Student: We have a nanobody designed against an HMA domain-containing protein from Acidihalobacter, with each chain numbered sequentially. How does it sit on the target?

Target: MQSFELQIGSMHCNGCALRLEQMLKRVSGVSAVKVSYQDGQARLIIDPDATSPEKLVALVTDAGFTAKTTLEGRRHDEHRT

Starting nanobody: QVQLQESGGGLVQAGGSLRLSCAASGSTDNIAWTDWDRQAPGKQRELVATINDYGRTNYADSVKGRFTISRDNAKNTVYLQMNSLKPEDTAVYYCNADVLEPRGELEDYWGQGTQVTVSS

Backbone model:
């Protein structure tokens, strides 16, 4: 499992954060999620074999929010993804 | 299930340095993020620095280049090295952990805070 954090824009209330949290909880490969309206962030625990940061950013933007990954320390995985 | 204890706060002159420690005990294998937050009197709590379980770090713009968060896995301790301190850095500093619980939820745990006072 891999921890993954997004900066989320266009959340205008805590209800937006709760809806985004429920949406992300249903995505295959997401095992935990916490969305904070105050911090403008989403923190997720993901299975990197089932989903990816890029797919999650796309889902968030398709839902009408802006998203920017803060994950990009250097990770060295094998080539098979 | 996780207890956090901060230490290393104190009084220091502007331009000085302090190193804060956040020692974790309990079910520490499930800590996914450890954060340092601060709160000055009359102000909102501010996220200062974060480190995740892969070692990825982020910082508030106000501390970039001056503060460094790091982790010693053998001691279950996260540090905040604070250099070039300014009076504006005066606050209570809190350690906070987001922990993956067995039910698949992220739960946050907080330390009691340590005071940092920077005099001119």
């Amino acid at each position: 499992m891999q921890s993954f954090e997004l900066q989320i824009g266009s959340m205008h209330c805590n209800g937006c954060a709760l809806r985004l949290e429920q949406m992300l909880k249903r995505v295959s490969g997401v095992s935990a999620v916490k969305v904070s309206y105050q911090d403008g962030q989403a923190r997720l625990i993901i299975d990197p074999d089932a989903t990816s940061p890029e797919k999650l950013v796309a889902l968030v933007t398709d839902a009408g929010f802006t998203a920017k990954t803060t994950l990009e320390g250097r990770r060295h995985d094998e080539h098979r993804t | 299930q996780v207890q956090l204890q901060e230490s290393g706060g104190g009084l220091v002159q502007a331009g000085g340095s302090l190193r804060l420690s956040c020692a974790a005990s309990g079910s520490t294998d499930n800590i996914a993020w450890t954060d340092w937050d601060r709160q000055a009197p009359g102000k909102q709590r501010e996220l200062v620095a974060t480190i995740n379980d892969y070692g990825r770090t982020n910082y508030a713009d106000s501390v970039k280049g001056r503060f460094t968060i790091s982790r010693d896995n053998a001691k279950n301790t996260v540090y905040l090295q604070m250099n070039s301190l300014k009076p504006e850095d005066t606050a209570v500093y809190y350690c906070n952990a987001d922990v993956l619980e067995p039910r698949g939820e992220l739960e946050d745990y907080w330390g009691q805070g340590t005071q940092v006072t920077v005099s001119s």

Tutor: Every structure and outcome here comes from prediction, and none has been tested experimentally. The nanobody lies across the target's strands. In CDR1, its Trp33 covers target Ser3, Phe4, Glu5, Arg43 and Ile45, while its Asp35 forms a salt bridge with Arg43. CDR2 hydrogen bonds to target Ser3 and Arg43 and reaches the loop around Leu71. CDR3 supplies two leucines near target Ile45 and two aspartates that pair with target Lys34.

Student: What does the mutation G104A do in CDR3?

Tutor: Predicted binding is about the same. Binder Gly104 only grazes target Ser31 and Ala32. The added methyl group rests against that alanine, but so small a contact seems to count for little, and the parent sequence is kept.

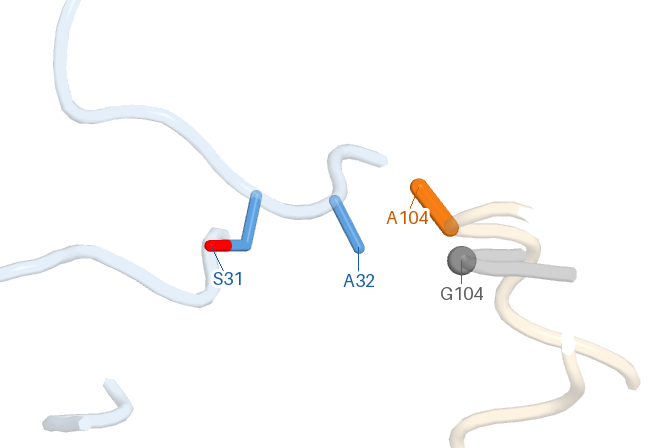
G104A beside target Ser31 and Ala32, with the old side chain gray, the new one orange and target residues blue. These views use one predicted model apiece and draw its polar contacts as dashes; some don't hold up in repeat predictions, and the text doesn't count them.

Student: And D98Y, in the same loop?

Tutor: That is computed to be neutral. Binder Asp98 forms salt bridges with target Lys34 and Arg43, whereas tyrosine lies against both, so packing may make up for the lost charge. Binder Asp37 also comes close to the similarly charged target Asp39. We leave the mutation aside.

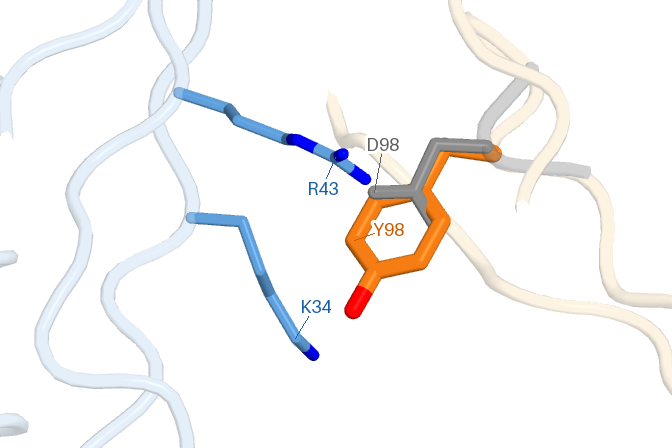
D98Y with target Lys34 and Arg43.

Student: What about D98N?

Tutor: Again there is no real change in predicted binding, so Asp98 stays. Asparagine keeps roughly the shape of aspartate without the charge behind those salt bridges. This candidate's placement is too uncertain to say what replaces them.

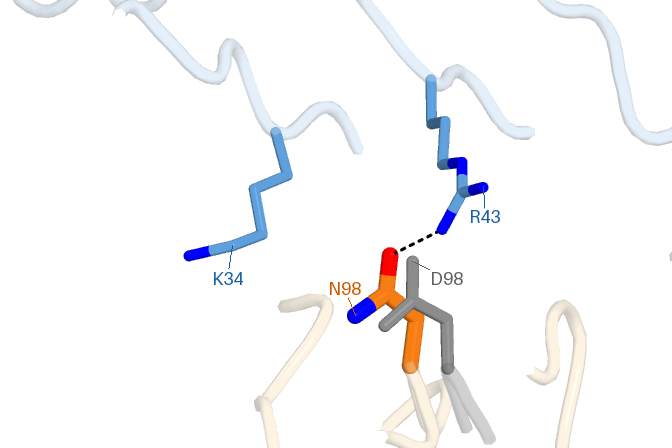
D98N with target Lys34 and Arg43.

Student: Suppose we combine T50I, L100F and G104A.

Tutor: The candidate is predicted to bind worse and is dropped. It has no reliable placement, so we can only reason from the parent sequence. Isoleucine cannot make the hydrogen bond from binder Thr50 to target Arg43, and phenylalanine may crowd target Ile45, which binder Leu100 touches. G104A was neutral alone, casting suspicion on the other two, but we cannot separate them.

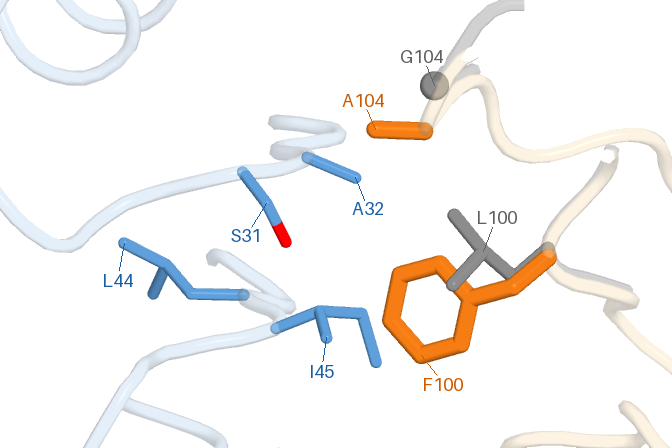
L100F and G104A, overlaid on the parent's pose, with target Ser31, Ala32, Leu44 and Ile45.

Student: How does G104R fare?

Tutor: It makes little computed difference and is not adopted. Like glycine, the arginine only brushes target Ser31 and Ala32. Binder Glu105 gains a salt bridge with Lys25 in a target helix, while binder Asp37 nears target Asp39. Position 104 seems tolerant because it contributes so little.

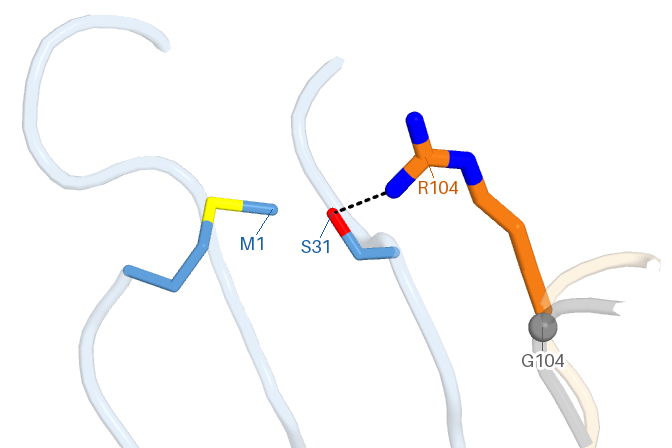
G104R with target Met1 and Ser31.

Student: Over in CDR2, what happens with R56F?

Tutor: Predicted binding holds level. Binder Arg56 lies along target Leu71 and Glu72, and phenylalanine meets target Arg74 instead. Elsewhere, binder Arg45 gains a hydrogen bond to target Gln38, binder Trp33 loses its packing against target Glu5, and the Asp37 to Asp39 approach recurs. These changes may cancel out, and we keep arginine.

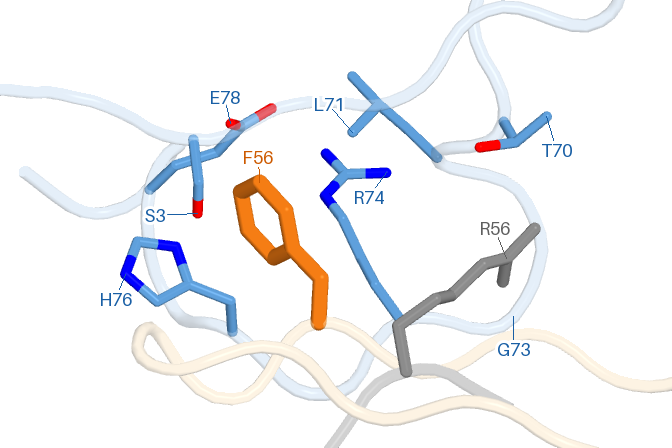
R56F with target residues including Thr70, Leu71, Gly73 and Arg74.

Student: And D53L?

Tutor: This mutation is computed to be unfavorable, so it is discarded. Binder Asp53 hydrogen bonds to target Ser3, which a leucine side chain cannot do. The candidate's pose is uncertain, but the likely lesson is that this spot suits a polar partner.

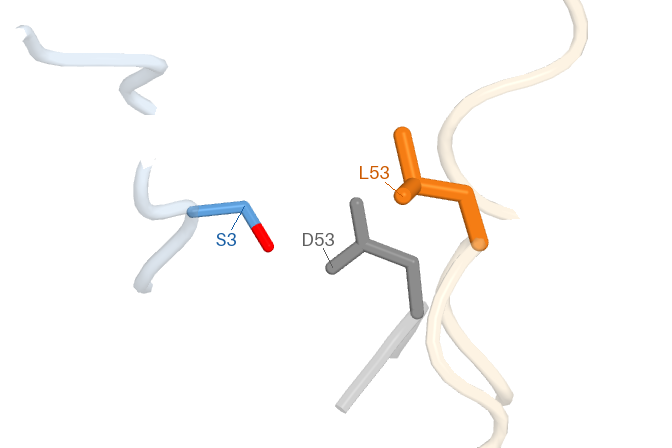
D53L with target Ser3.

Student: What about its neighbor, with Y54D?

Tutor: That candidate is predicted to bind better and becomes the parent sequence. Binder Tyr54 hydrogen bonds to the backbone of target Met1 and leans on Gln2. Aspartate gives up both and just skims target Ser3, while binder Leu106 loses contact with target Arg43. Those contacts don't explain the gain, though a small acid may suit the vicinity of target Arg75.

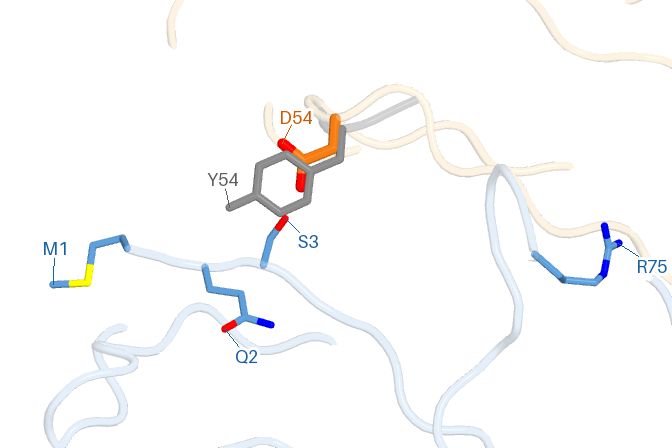
Y54D with target Met1, Gln2, Ser3 and Arg75.

Student: What does D35E do in CDR1?

Tutor: It is predicted to bind much worse, and we keep aspartate. Glutamate has the same charge as binder Asp35, which pairs with target Arg43, but is one carbon longer. No dependable pose emerges, and I infer that the salt bridge needs the right reach as well as the right charge.

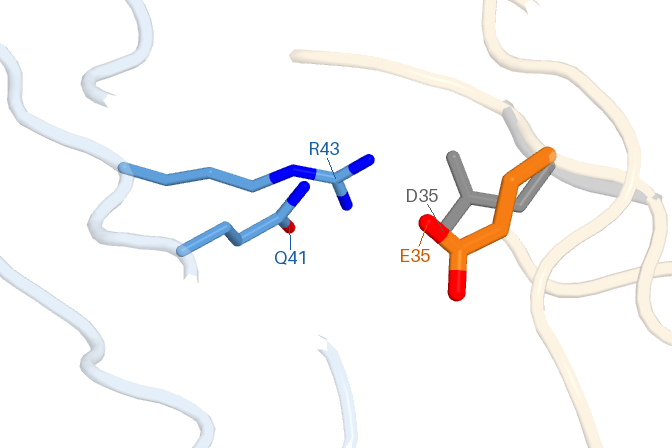
D35E, overlaid on the parent's pose, with target Gln41 and Arg43.

Student: How about R56E, T57Y and L106R together?

Tutor: The combination is computed to be strongly unfavorable and is rejected. Its placement is unresolved. In the parent sequence, Arg56 rests against target Glu72 and Gly73, Thr57 grazes target Leu71 and Glu72, and Leu106 covers target Ala32, Val33 and Lys34. The mutations could put an acid beside Glu72, a bulky ring against that loop and a positive charge beside Lys34. Any of these might be responsible.

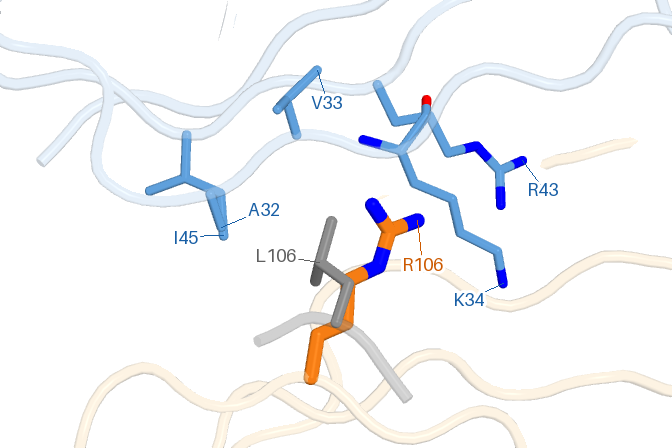
L106R, overlaid on the parent's pose, with target Ala32, Val33, Lys34, Arg43 and Ile45.

Student: What if we try D35S?

Tutor: Predicted binding is far worse, so the parent sequence stands. Serine is polar, but it is short and uncharged and cannot form the salt bridge to target Arg43. That probably explains the loss, although the candidate cannot be placed with any certainty.

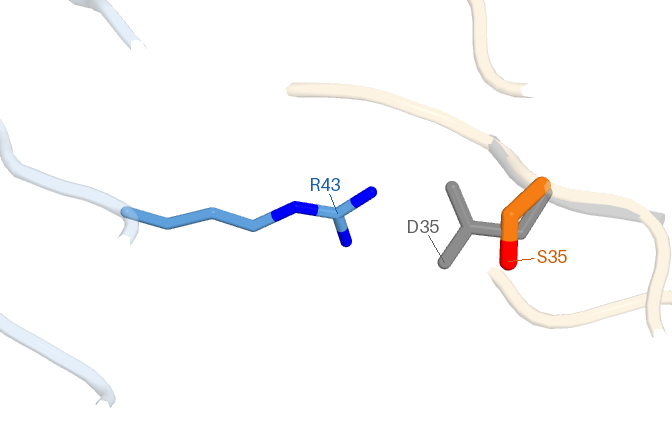
D35S, overlaid on the parent's pose, with target Arg43.

Student: And W33F, also in CDR1?

Tutor: This one is predicted to bind much better, and we carry it forward. Binder Trp33 spreads over target Ser3, Phe4, Arg43, Leu44 and Ile45, while phenylalanine keeps to Ser3, Phe4 and Arg43. Binder Leu106 regains target Arg43 and binder Glu105 pairs with target Lys25, though binder Leu100 leaves target Ile45. The smaller ring may let the surrounding loops settle more comfortably against the strands.

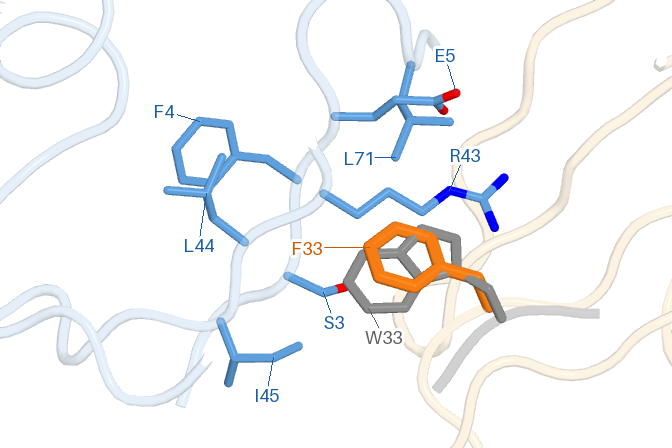
W33F with target Ser3, Phe4, Glu5, Arg43, Leu44, Ile45 and Leu71.

Student: What does A32H do next to it?

Tutor: The computed effect is negligible, and it is not kept. Binder Ala32 hardly reaches target Ser3 and Ile45, whereas histidine sits against Ile45. Binder Phe33 also picks up target Leu71, binder Asp54 pairs with target Arg75, and binder Leu100 returns to Ile45. Why these extra contacts bring no benefit is unclear.

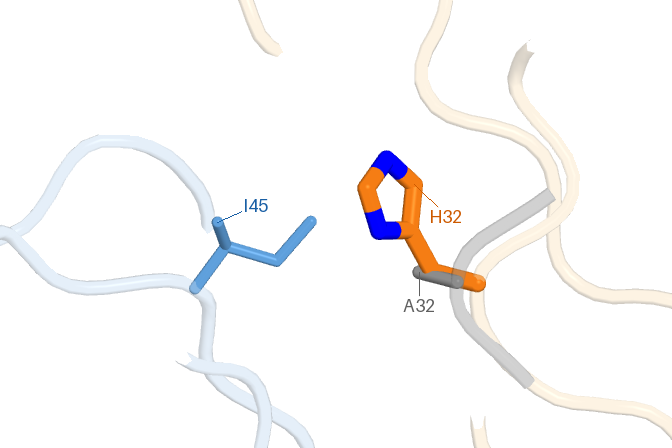
A32H with target Ile45.

Student: Back in CDR2, how does T50Y fare?

Tutor: It is computed to be highly unfavorable, so threonine stays. Binder Thr50 hydrogen bonds to target Arg43 and touches target Leu71. Tyrosine also has a hydroxyl, but at the end of a large ring that probably cannot fit between them. There is no trustworthy pose to confirm that.

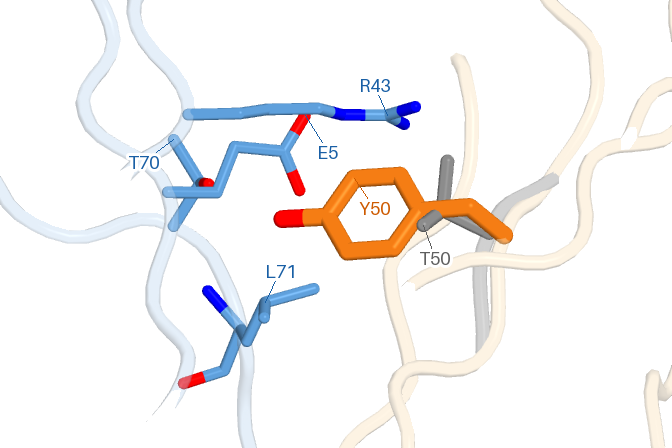
T50Y, overlaid on the parent's pose, with target Glu5, Arg43, Thr70 and Leu71.

Student: What about D35V?

Tutor: The candidate is predicted to bind far worse and is set aside, with its placement again in doubt. Valine offers target Arg43 neither charge nor a side-chain hydrogen bond. Together with glutamate and serine, it suggests that binder position 35 needs both the charge and the length of aspartate.

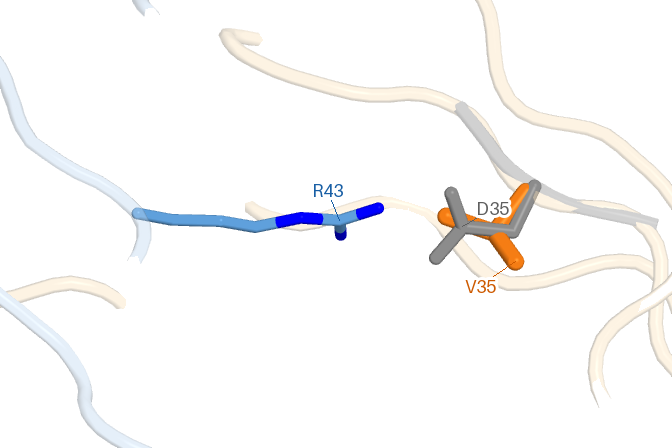
D35V, overlaid on the parent's pose, with target Arg43.

Student: And N58T?

Tutor: That is computed to be very unfavorable, and we keep asparagine. Binder Asn58 contacts target Thr70 and Leu71, but threonine retains only Thr70, and the nanobody shifts. Binder Thr50 and Asn52 both lose Leu71 and binder Arg56 loses target Glu72, although binder Phe33 gains target Glu5. Asparagine appears to help hold CDR2 against this target loop.

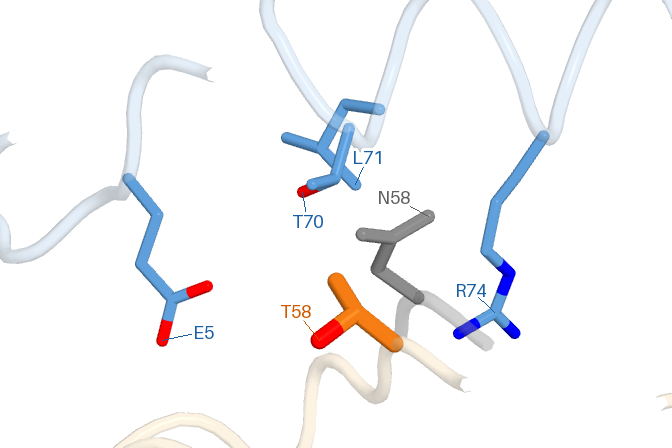
N58T with target Glu5, Thr70, Leu71 and Arg74.

Student: What does D98N do in the current parent sequence?

Tutor: Here it is predicted to bind better, and it is adopted. The salt bridges from binder Asp98 to target Lys34 and Arg43 give way to a hydrogen bond with Arg43. Binder Asp54 comes to rest against target Arg75, while binder Arg45 and Glu105 lose their links to target Gln38 and Lys25. The contacts don't clearly account for the gain. The same mutation was neutral before Y54D and W33F, so its value seems to depend on the background.

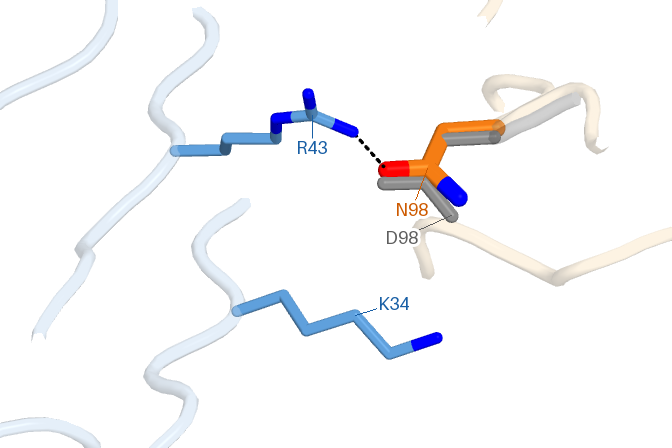
D98N with target Lys34 and Arg43.

Student: What happens with A32K, N96H and D108N together?

Tutor: The set is computed to be favorable and joins the parent sequence. Binder Lys32 lies against target Ile45, which alanine scarcely reached, presumably using the hydrocarbon part of its side chain. Binder His96 brushes target Arg43, where asparagine had no steady contact. Binder Asn108 only grazes target Lys34, giving up aspartate's salt bridge. Elsewhere, binder Phe33 gains target Leu71, Glu105 regains target Lys25, and Leu106 adds target Val33. None of the three mutations was tested alone, so none can take the credit.

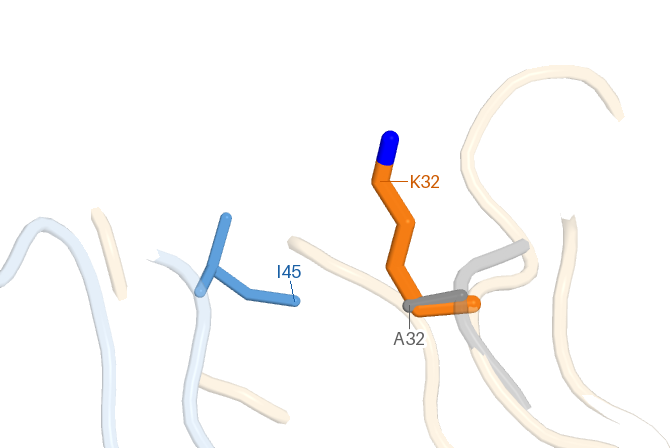
A32K with target Ile45.

Student: Which design comes out best overall?

Tutor: The one we have just reached, carrying A32K, W33F, Y54D, N96H, D98N and D108N. It is predicted to bind much better than the starting design, and its modelled interface is well defined.

Final nanobody: QVQLQESGGGLVQAGGSLRLSCAASGSTDNIKFTDWDRQAPGKQRELVATINDDGRTNYADSVKGRFTISRDNAKNTVYLQMNSLKPEDTAVYYCHANVLEPRGELENYWGQGTQVTVSS

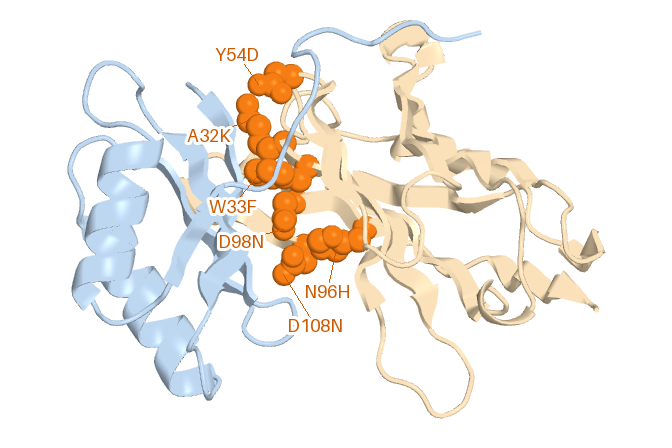
The final complex, with the target pale blue, the binder pale orange and side chains that differ from the start as orange spheres.

Student: So what does this target want from a binder?

Tutor: The predictions favor a close fit around target Arg43. On the binder, that means aspartate at 35 for the salt bridge, a small hydrogen-bonding threonine at 50, and phenylalanine in preference to tryptophan at 33. In the later background, neutral asparagine is favored at 98.

In CDR2, they favor polar residues at 52 and 53 facing target Ser3, aspartate over tyrosine at 54 near target Arg75, and asparagine at 58 against target Thr70 and Leu71. Binder residues 54, 55 and 57 also form backbone hydrogen bonds with that target loop. In CDR3, Leu106 covers the target strands around Ala32, Lys34 and Ile45, though it was never changed alone, and position 104 is tolerant.

The predictions argue against replacing binder Asp35, even with glutamate, and against a bulky ring at 50, leucine at 53 or threonine at 58. They also warn against choosing a mutation just because it adds contacts or charge pairs, since several favored candidates give some up.